# Designing a nanobody against a DUF4274 domain-containing protein

The target is a DUF4274 domain-containing protein from Anaerolineae, and the binder is a nanobody. Residues are numbered sequentially along each chain.

Target sequence: MKNMKRSREKASRESGQSLPMPEQRKRLLIERTFTQHEFDRISLGLIAHEMEDKWFVFAEDMQVNFHRSWTGHCIYQIRLEKRDEEYAVAEAWVNRDQEQYRNNDDDYDIALLFFLIDNFLLGKNTPFPLRGDLPENLPKGIYQHNVSGTAHPEIKTKKK

Starting nanobody: QVQLQESGGGLVQAGGSLRLSCAGSGRDFRLYTMAWFRQAPGKEREFVSSIGPGGRSTVYRDSVKGRFTIARDNAANAVYLQMNSLKPEDTAVYYCAAIDADGFDFYWGQGTQVTVSS

Co-folded model of the target and the binder:
Amino acid sequence: MKNMKRSREKASRESGQSLPMPEQRKRLLIERTFTQHEFDRISLGLIAHEMEDKWFVFAEDMQVNFHRSWTGHCIYQIRLEKRDEEYAVAEAWVNRDQEQYRNNDDDYDIALLFFLIDNFLLGKNTPFPLRGDLPENLPKGIYQHNVSGTAHPEIKTKKK
Amino acid sequence: QVQLQESGGGLVQAGGSLRLSCAGSGRDFRLYTMAWFRQAPGKEREFVSSIGPGGRSTVYRDSVKGRFTIARDNAANAVYLQMNSLKPEDTAVYYCAAIDADGFDFYWGQGTQVTVSS
């Protein structure tokens, strides 16, 4: 499938660069659950195939690791637990080592983590979060592309 | 950290051309989205153009489309802005900027003056 969302290859630790989450990390307070179908899709992760793909995601056991694809830095890490018929986020961590990741706004990181899960892992259309401190007059799409890496929709729709 | 140095500005007649260069130094220049901004006296700094790390994702403000071309050479740690069909309204200090892919921070050069005479 050239629409990458239908034929996803399962990611593993070896599918990309994966450096460990550093000790300088912070707990994100998240209340979210997933259905079995959503958990299965999350478990497939996300493999970076192109230079413009900024994220590499893989799951091991019940832990999902979110890496910047080019550097291998682990930015987010969540642990899921099965609760009845659903899977809940039991723990969530964000990288706070300023040599690896300089953002320190927890609310932004929660929103970005949800954006990554929703749009890249689950195929939903959650809006991209914007920081309140972006430089004036920067077109918002440039920041989104820099953070999310997904090719502009025009480029991807032309390359099926 | 990255350091940026612009060059290539100057005085040119309307209808003329200039090529701006931005030399980058520091780690992993190839990972940054690079951009040009400009600021005329008494006005806010405004976006002109940007180019993604792979060199394929380019954006232009509407008023420069078809006249300006952004390009990058990752082997040379450089970004260029070819400016054709220049107008007096293009007169400004032009700044190179790098957007840090990992830290989501912005780095700015010191600027180069472009003056377009009528």
């Amino acid at each position: 499938m050239k629409n990458m969302k239908r034929s996803r290859e399962k990611a593993s630790r070896e599918s990309g660069q994966s450096l460990p989450m550093p000790e300088q990390r912070k707990r994100l307070l998240i209340e979210r659950t997933f259905t079995q179908h959503e958990f299965d899709r999350i478990s497939l992760g996300l493999i970076a195939h192109e230079m413009e793909d900024k994220w590499f995601v893989f799951a091991e056991d019940m832990q999902v690791n979110f890496h910047r694809s080019w550097t291998g830095h682990c930015i987010y890490q969540i642990r899921l637990e099965k609760r009845d018929e659903e899977y809940a986020v039991a723990e969530a961590w964000v990288n706070r080592d300023q040599e690896q990741y300089r953002n320190n706004d927890d609310d932004y990181d929660i929103a970005l983590l949800f954006f990554l899960i929703d749009n890249f892992l689950l195929g939903k259309n959650t809006p991209f979060p914007l920081r309140g401190d972006l430089p004036e007059n920067l077109p918002k799409g440039i920041y989104q592309h820099n953070v999310s890496g997904t090719a502009h929709p025009e480029i991807k729709t032309k390359k099926k | 950290q990255v350091q940026l140095q612009e060059s290539g500005g100057g005085l040119v007649q309307a209808g003329g051309s200039l090529r701006l260069s931005c030399a980058g130094s520091g780690r992993d220049f190839r990972l940054y989205t690079m951009a040009w901004f400009r600021q005329a006296p008494g006005k806010e700094r405004e976006f002109v153009s940007s180019i993604g790390p792979g060199g394929r994702s380019t954006v232009y403000r509407d008023s420069v489309k078809g006249r300006f071309t952004i390009a990058r050479d990752n082997a040379a740690n450089a970004v260029y802005l070819q400016m054709n069909s220049l107008k007096p309204e293009d007169t400004a200090v032009y700044y190179c900027a790098a957007i840090d892919a990992d830290g989501f921070d912005f780095y700015w050069g010191q600027g180069t003056q472009v003056t377009v005479s009528s």

Everything said here about structure and binding comes from computation; nothing has been measured at the bench.

## Trial 1: D102→T + F104→Y

Our first trial makes two mutations in the binder's CDR3 loop. D102→T swaps an acid for a small, neutral hydroxyl side chain, and F104→Y adds a hydroxyl to an aromatic ring. Predicted binding is reduced, so the starting design stays the running best.

Why? We can't say from contacts. Neither the old nor the new complex has a pose the model is sure of, so there is no dependable list of touching residues.

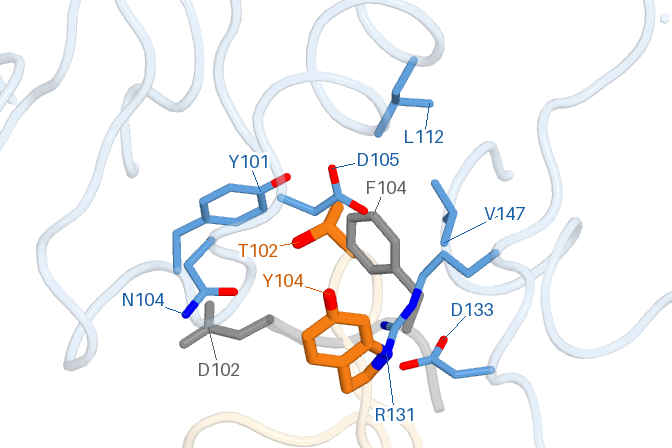
Close-up of D102→T and F104→Y, with the old binder laid onto the new pose: old side chains gray, new ones orange, and target residues Y101, N104, D105, L112, R131, D133 and V147 blue. Each close-up shows one of several predicted models, with close polar atoms joined by dashes; the text counts only contacts that most of the models share.

## Trial 2: S50→F + G103→S

We return to the starting design. S50→F puts a large aromatic ring in CDR2 where a small polar side chain was, and G103→S gives a bare CDR3 glycine a small hydroxyl side chain. This pair also comes out behind in the prediction and is not carried forward.

The placement on the target is still uncertain before and after, so the contacts offer no explanation.

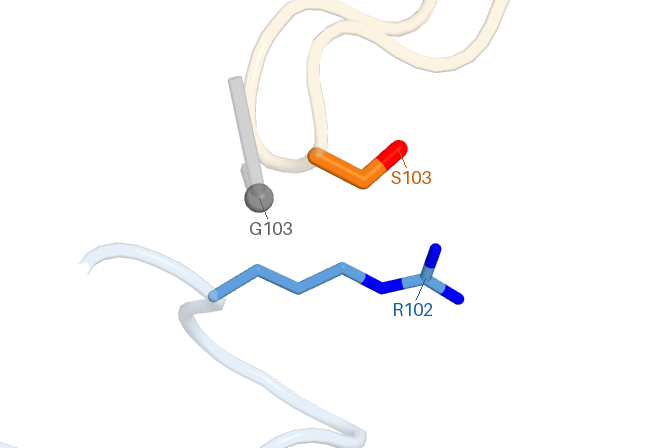
Close-up of the G103→S mutation, with target residue R102.

## Trial 3: S57→Y + A101→P

Next, S57→Y places an aromatic side chain in CDR2, and A101→P places a rigid proline in CDR3. Predicted binding is greatly improved, and both mutations enter the running best.

Now the model settles on a pose, and we can read contacts. Binder Y57 lies against target H145, while P101 makes a hydrogen bond through its own backbone to target R68. A plausible reason is that tyrosine's broad aromatic face suits the histidine ring better than a small serine does. The two mutations arrive together, though, so we can't divide the credit.

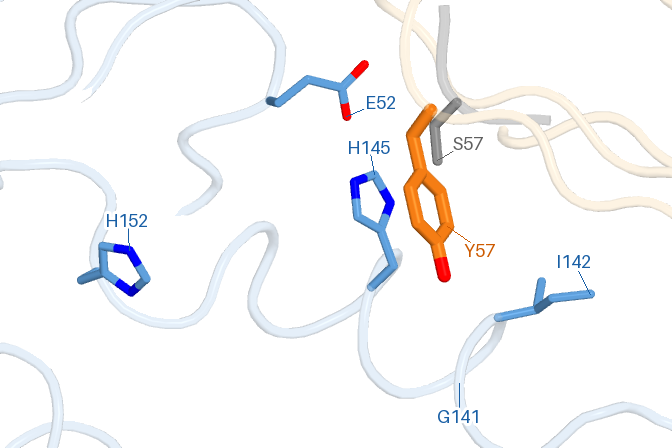
Close-up of the S57→Y mutation, with target residues E52, G141, I142, H145 and H152.

## Trial 4: F104→V + F106→L

Both mutations here trade a CDR3 phenylalanine for a smaller greasy side chain. Predicted binding is essentially unchanged, and the running best keeps its two phenylalanines.

F104 starts out against target R68, Y101, Y143 and V147. V104 keeps Y143 but otherwise shifts to R131 and L134. F106 sits on P135 and L138, and L106 holds only P135. Perhaps the level result reflects the fact that all these side chains are hydrophobic, so the greasy character of the contact survives.

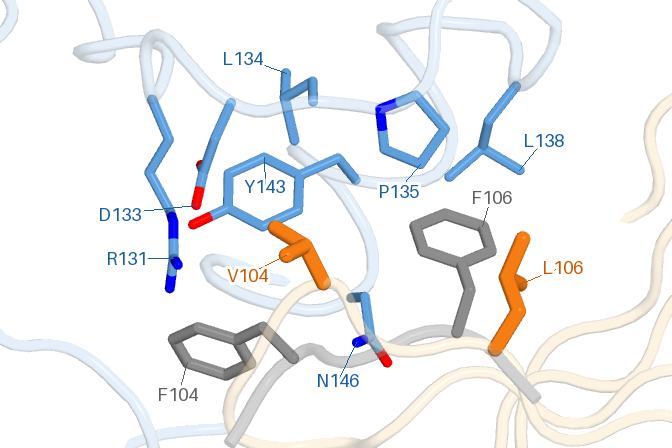
Close-up of F104→V and F106→L, with target residues R131, D133, L134, P135, L138, Y143 and N146.

## Trial 5: T33→S + F104→I

T33→S, in CDR1, trims a methyl group but keeps the hydroxyl. F104→I tries another aliphatic side chain at the CDR3 position we just visited. The pair comes out behind in the prediction, and the running best stands.

S33 keeps the hydrogen bond to target N146 that T33 makes. At 104 more changes: F104 touches R68, Y101, Y143 and V147, while I104 rests only on R131. That thinner contact may account for the drop. Losing the aromatic ring can't be the whole story, because V104 held level in the previous trial, alongside a different partner.

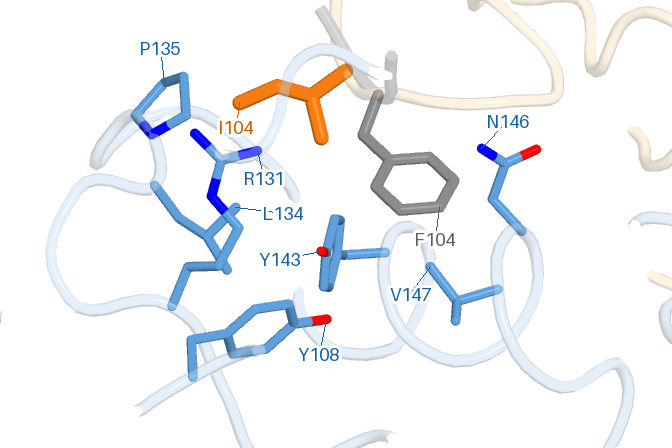
Close-up of the F104→I mutation, with target residues Y108, R131, L134, P135, Y143, N146 and V147.

## Trial 6: R30→Y + R56→D

Two arginines change. R30→Y, in CDR1, replaces a positive charge with an aromatic ring, and R56→D, in CDR2, reverses the charge. Predicted binding is reduced, and neither mutation is kept.

Position 30 looks steady, since R30 and Y30 both lie against target M51. R56 makes only slight contact with target E52, and D56 has no lasting contact at all. Charge is the likely reason: an aspartate facing a glutamate should be repelled, where an arginine is attracted.

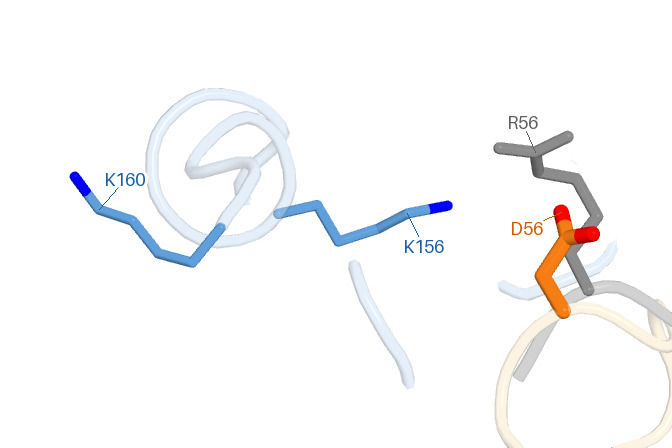
Close-up of the R56→D mutation, with target residues K156 and K160.

## Trial 7: R30→S + R56→G

The same two positions change again, this time to small residues: R30→S leaves a short polar side chain, and R56→G leaves none. Predicted binding is sharply reduced, and both arginines remain.

S30 loses the contact with target M51. G56 still grazes E52, but it has no charge to offer that acid, which probably contributes to the loss. How much belongs to each position, the paired test can't tell us.

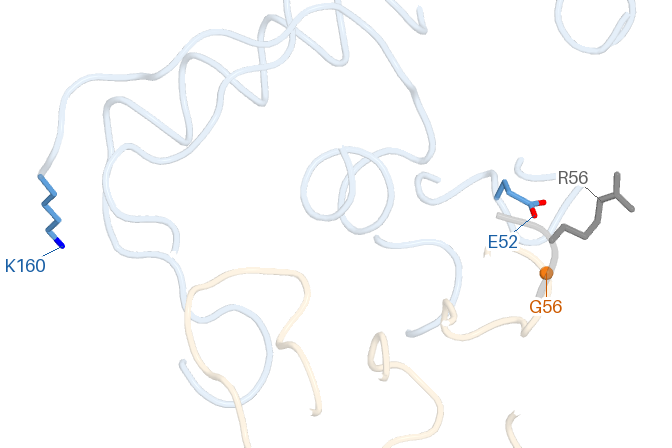
Close-up of the R56→G mutation, with target residues E52 and K160.

## Trial 8: L31→S + G54→Y

L31→S shortens a greasy CDR1 side chain and makes it polar, while G54→Y puts a large aromatic on a CDR2 glycine. The pair falls far behind in the prediction, and the running best is unchanged.

On paper, Y54 looks busy. It reaches the backbone of target M51 with a hydrogen bond and lies against M51 and E52, but the backbone hydrogen bond from G54 to E52 disappears. At position 31, both leucine and serine touch target W70. Serine probably offers that large aromatic surface less hydrophobic contact, though the list of contacts alone doesn't explain so large a drop.

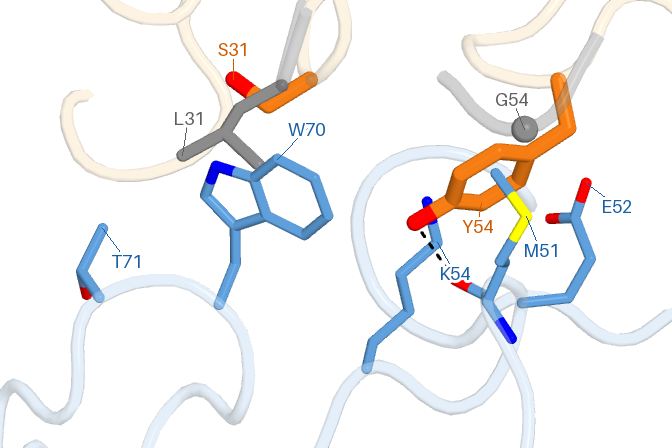
Close-up of L31→S and G54→Y, with target residues M51, E52, K54, W70 and T71.

## Trial 9: S50→F + D102→Y

Phenylalanine returns at position 50, now with a settled pose to examine, and D102→Y replaces a CDR3 acid with a neutral aromatic. Predicted binding is reduced, and the running best keeps S50 and D102.

F50 gains contact with target I142 and H145, where S50 only brushed I142. D102 pairs its negative charge with target R68 and hydrogen-bonds to T71 and H73. Y102 keeps those hydrogen bonds and touches R68 and Y101, but it can't form the salt bridge. That missing charge pair is a reasonable suspect.

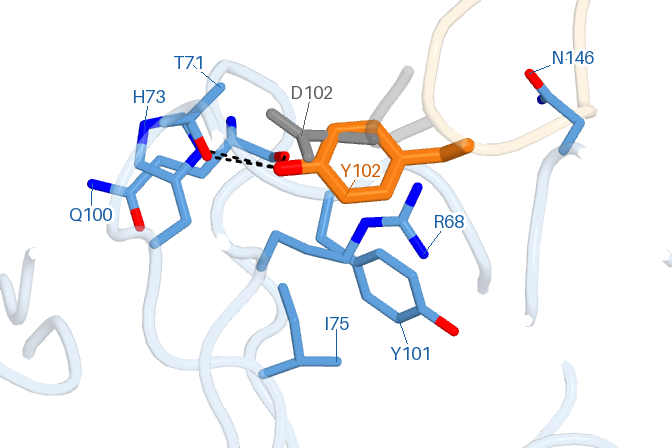
Close-up of the D102→Y mutation, with target residues R68, T71, H73, I75, Q100, Y101 and N146.

## Trial 10: M34→I + G52→S

M34→I exchanges one hydrophobic CDR1 side chain for another, and G52→S adds a small hydroxyl side chain in CDR2. Predicted binding is improved, and both mutations join the running best.

S52 makes a hydrogen bond to target E52, which G52 only grazed. Giving that acid a polar partner likely helps. Position 34 has no lasting contact with the target in either version, so the interface can't tell us what I34 contributes.

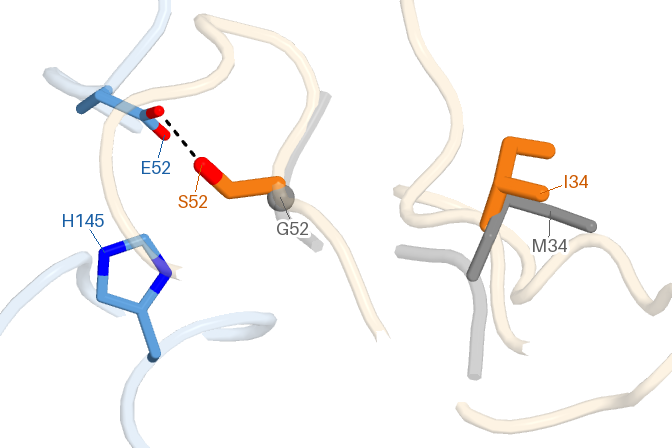
Close-up of M34→I and G52→S, with target residues E52 and H145.

## Trial 11: I99→L + P101→L

Two CDR3 positions become leucine: I99→L reshapes a greasy side chain, and P101→L replaces the proline adopted earlier. The pair comes out ahead in the prediction and is carried forward.

I99 lightly touched target I142 and N146; L99 settles more firmly on N146. At 101, the backbone hydrogen bond to R68 remains, and a second one reaches N146. The added polar link may explain the gain, even though binder D105 loses its contact with target R102. Again, the shares of the two leucines can't be separated.

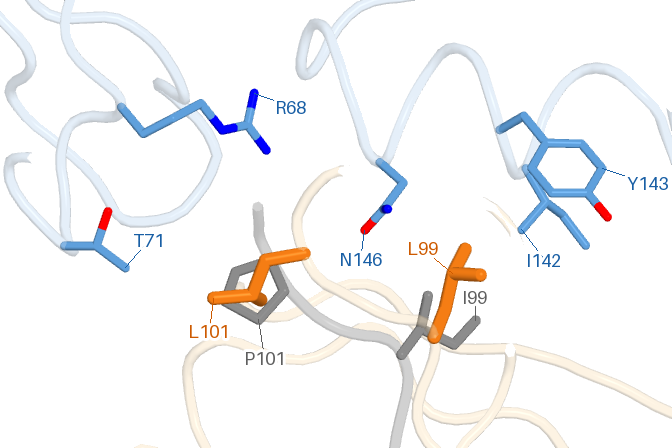
Close-up of I99→L and P101→L, with target residues R68, T71, I142, Y143 and N146.

## Trial 12: R30→L + V59→R

R30→L makes the CDR1 position greasy, while V59→R puts a long, charged side chain into CDR2. Predicted binding is reduced, so the running best holds.

R30 and L30 both touch target M51 only lightly. V59 sits on P139 and I142; R59 keeps I142 and hydrogen-bonds to the backbone of K140 and G141. Meanwhile, binder F47 leaves I142, and G55 and R56 lose their backbone hydrogen bonds to E52. A charged side chain is probably a poor match for the hydrophobic surface that valine covers.

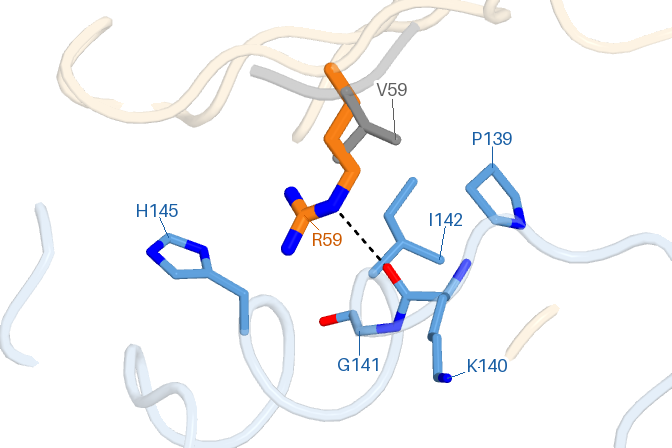
Close-up of the V59→R mutation, with target residues P139, K140, G141, I142 and H145.

## Trial 13: S52→T + G103→R

S52→T adds a methyl group to the CDR2 hydroxyl side chain, and G103→R places a long positive one in CDR3. The pair comes out behind in the prediction and is set aside.

R103 finds target E99 and Q100, including a hydrogen bond to the backbone of E99. Elsewhere, T52 lies against H145 and no longer hydrogen-bonds to E52. The bonds from T33 to N146, and from the backbones of G55 and R56 to E52, vanish too. Losing so many polar links plausibly outweighs the new contacts.

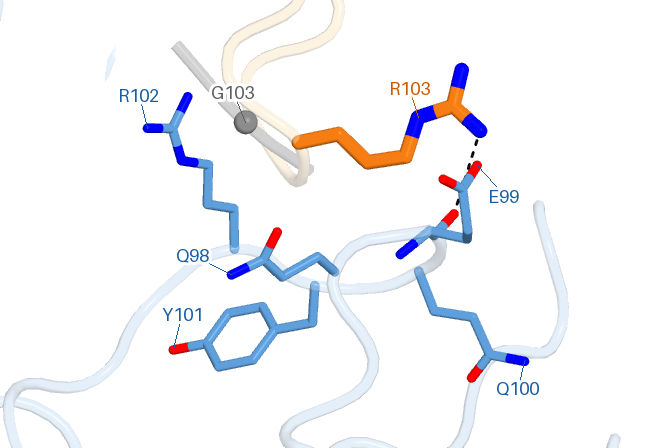
Close-up of the G103→R mutation, with the old binder laid onto the new pose and target residues Q98, E99, Q100, Y101 and R102.

## Trial 14: G54→F + D100→L

G54→F tests another aromatic at the CDR2 glycine, and D100→L turns a CDR3 acid into a greasy side chain. Predicted binding is sharply reduced, and the running best remains.

F54 lies against target M51, but the backbone hydrogen bond from position 54 to E52 is gone, as are those from S52, G55 and R56. L100 also loses the backbone hydrogen bond that D100 makes to N146. New greasy contacts with W70, Y101 and V147 don't rescue the prediction, perhaps because they leave the acid E52 without polar partners.

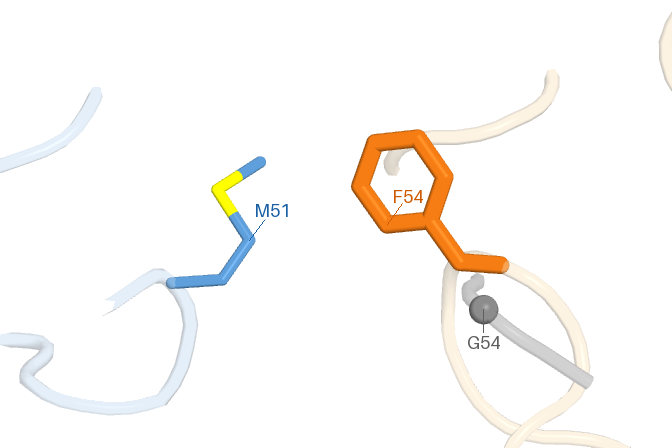
Close-up of the G54→F mutation, with the old binder laid onto the new pose and target residue M51.

## Trial 15: G54→D + V59→Q

G54→D puts an acid at the CDR2 glycine, and V59→Q replaces a greasy side chain with a polar, uncharged one. Predicted binding is reduced, and neither mutation is adopted.

D54 keeps the backbone hydrogen bond to target E52, yet brings a second negative charge close to it; that repulsion is a likely cost. Q59 stays on P139 and reaches the backbone of K140, but gives up I142. F47 also leaves I142, and G55 and R56 lose their backbone links to E52.

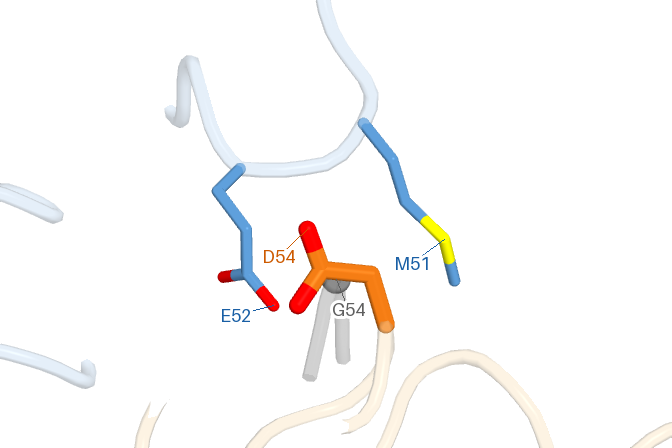
Close-up of the G54→D mutation, with target residues M51 and E52.

## The overall best

The overall best is the design reached with I99→L + P101→L. Relative to the start it carries M34→I, G52→S, S57→Y, I99→L and A101→L, and its predicted binding is greatly improved.

Final nanobody: QVQLQESGGGLVQAGGSLRLSCAGSGRDFRLYTIAWFRQAPGKEREFVSSISPGGRYTVYRDSVKGRFTIARDNAANAVYLQMNSLKPEDTAVYYCAALDLDGFDFYWGQGTQVTVSS

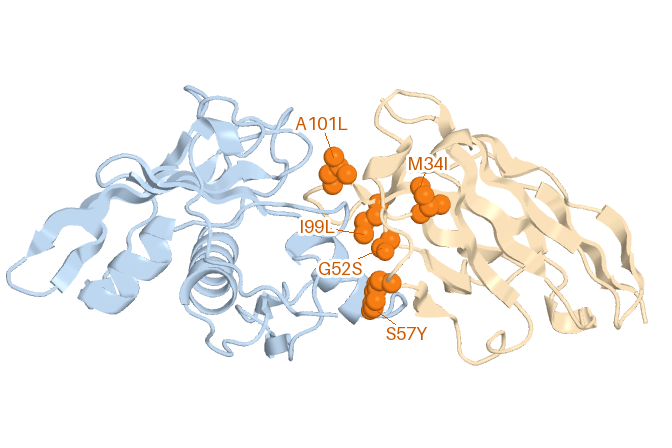
The whole final complex, with the target pale blue, the binder pale orange, and the side chains that differ from the start shown as orange spheres.

## What this target wants from a binder

The predictions favor a CDR2 that serves the target's acidic E50 and E52. Keep S52 for its hydrogen bond, glycines at 54 and 55 for their backbone bonds, and a positive R56, which pairs with E50 in the final model. Avoid acids here, and avoid filling position 54: tyrosine, phenylalanine and aspartate all came out behind there, though each had a partner mutation.

Beside that acidic patch, the target is greasier. Hydrophobic V59, F47 and F37 cover P139, I142 and L138, and both polar replacements at 59 came in losing pairs. Y57 adds an aromatic surface for H145, and L31 does a similar job against W70.

In CDR3, the predictions favor an acid at 102 to pair with target R68, and leucines at 99 and 101 near N146. Position 104 appears to want a hydrophobic side chain, but which one remains unsettled. G103 is best left small, with the caution that its replacements were never tested alone. That caution applies throughout: every trial changed two residues, so these are preferences to test one at a time.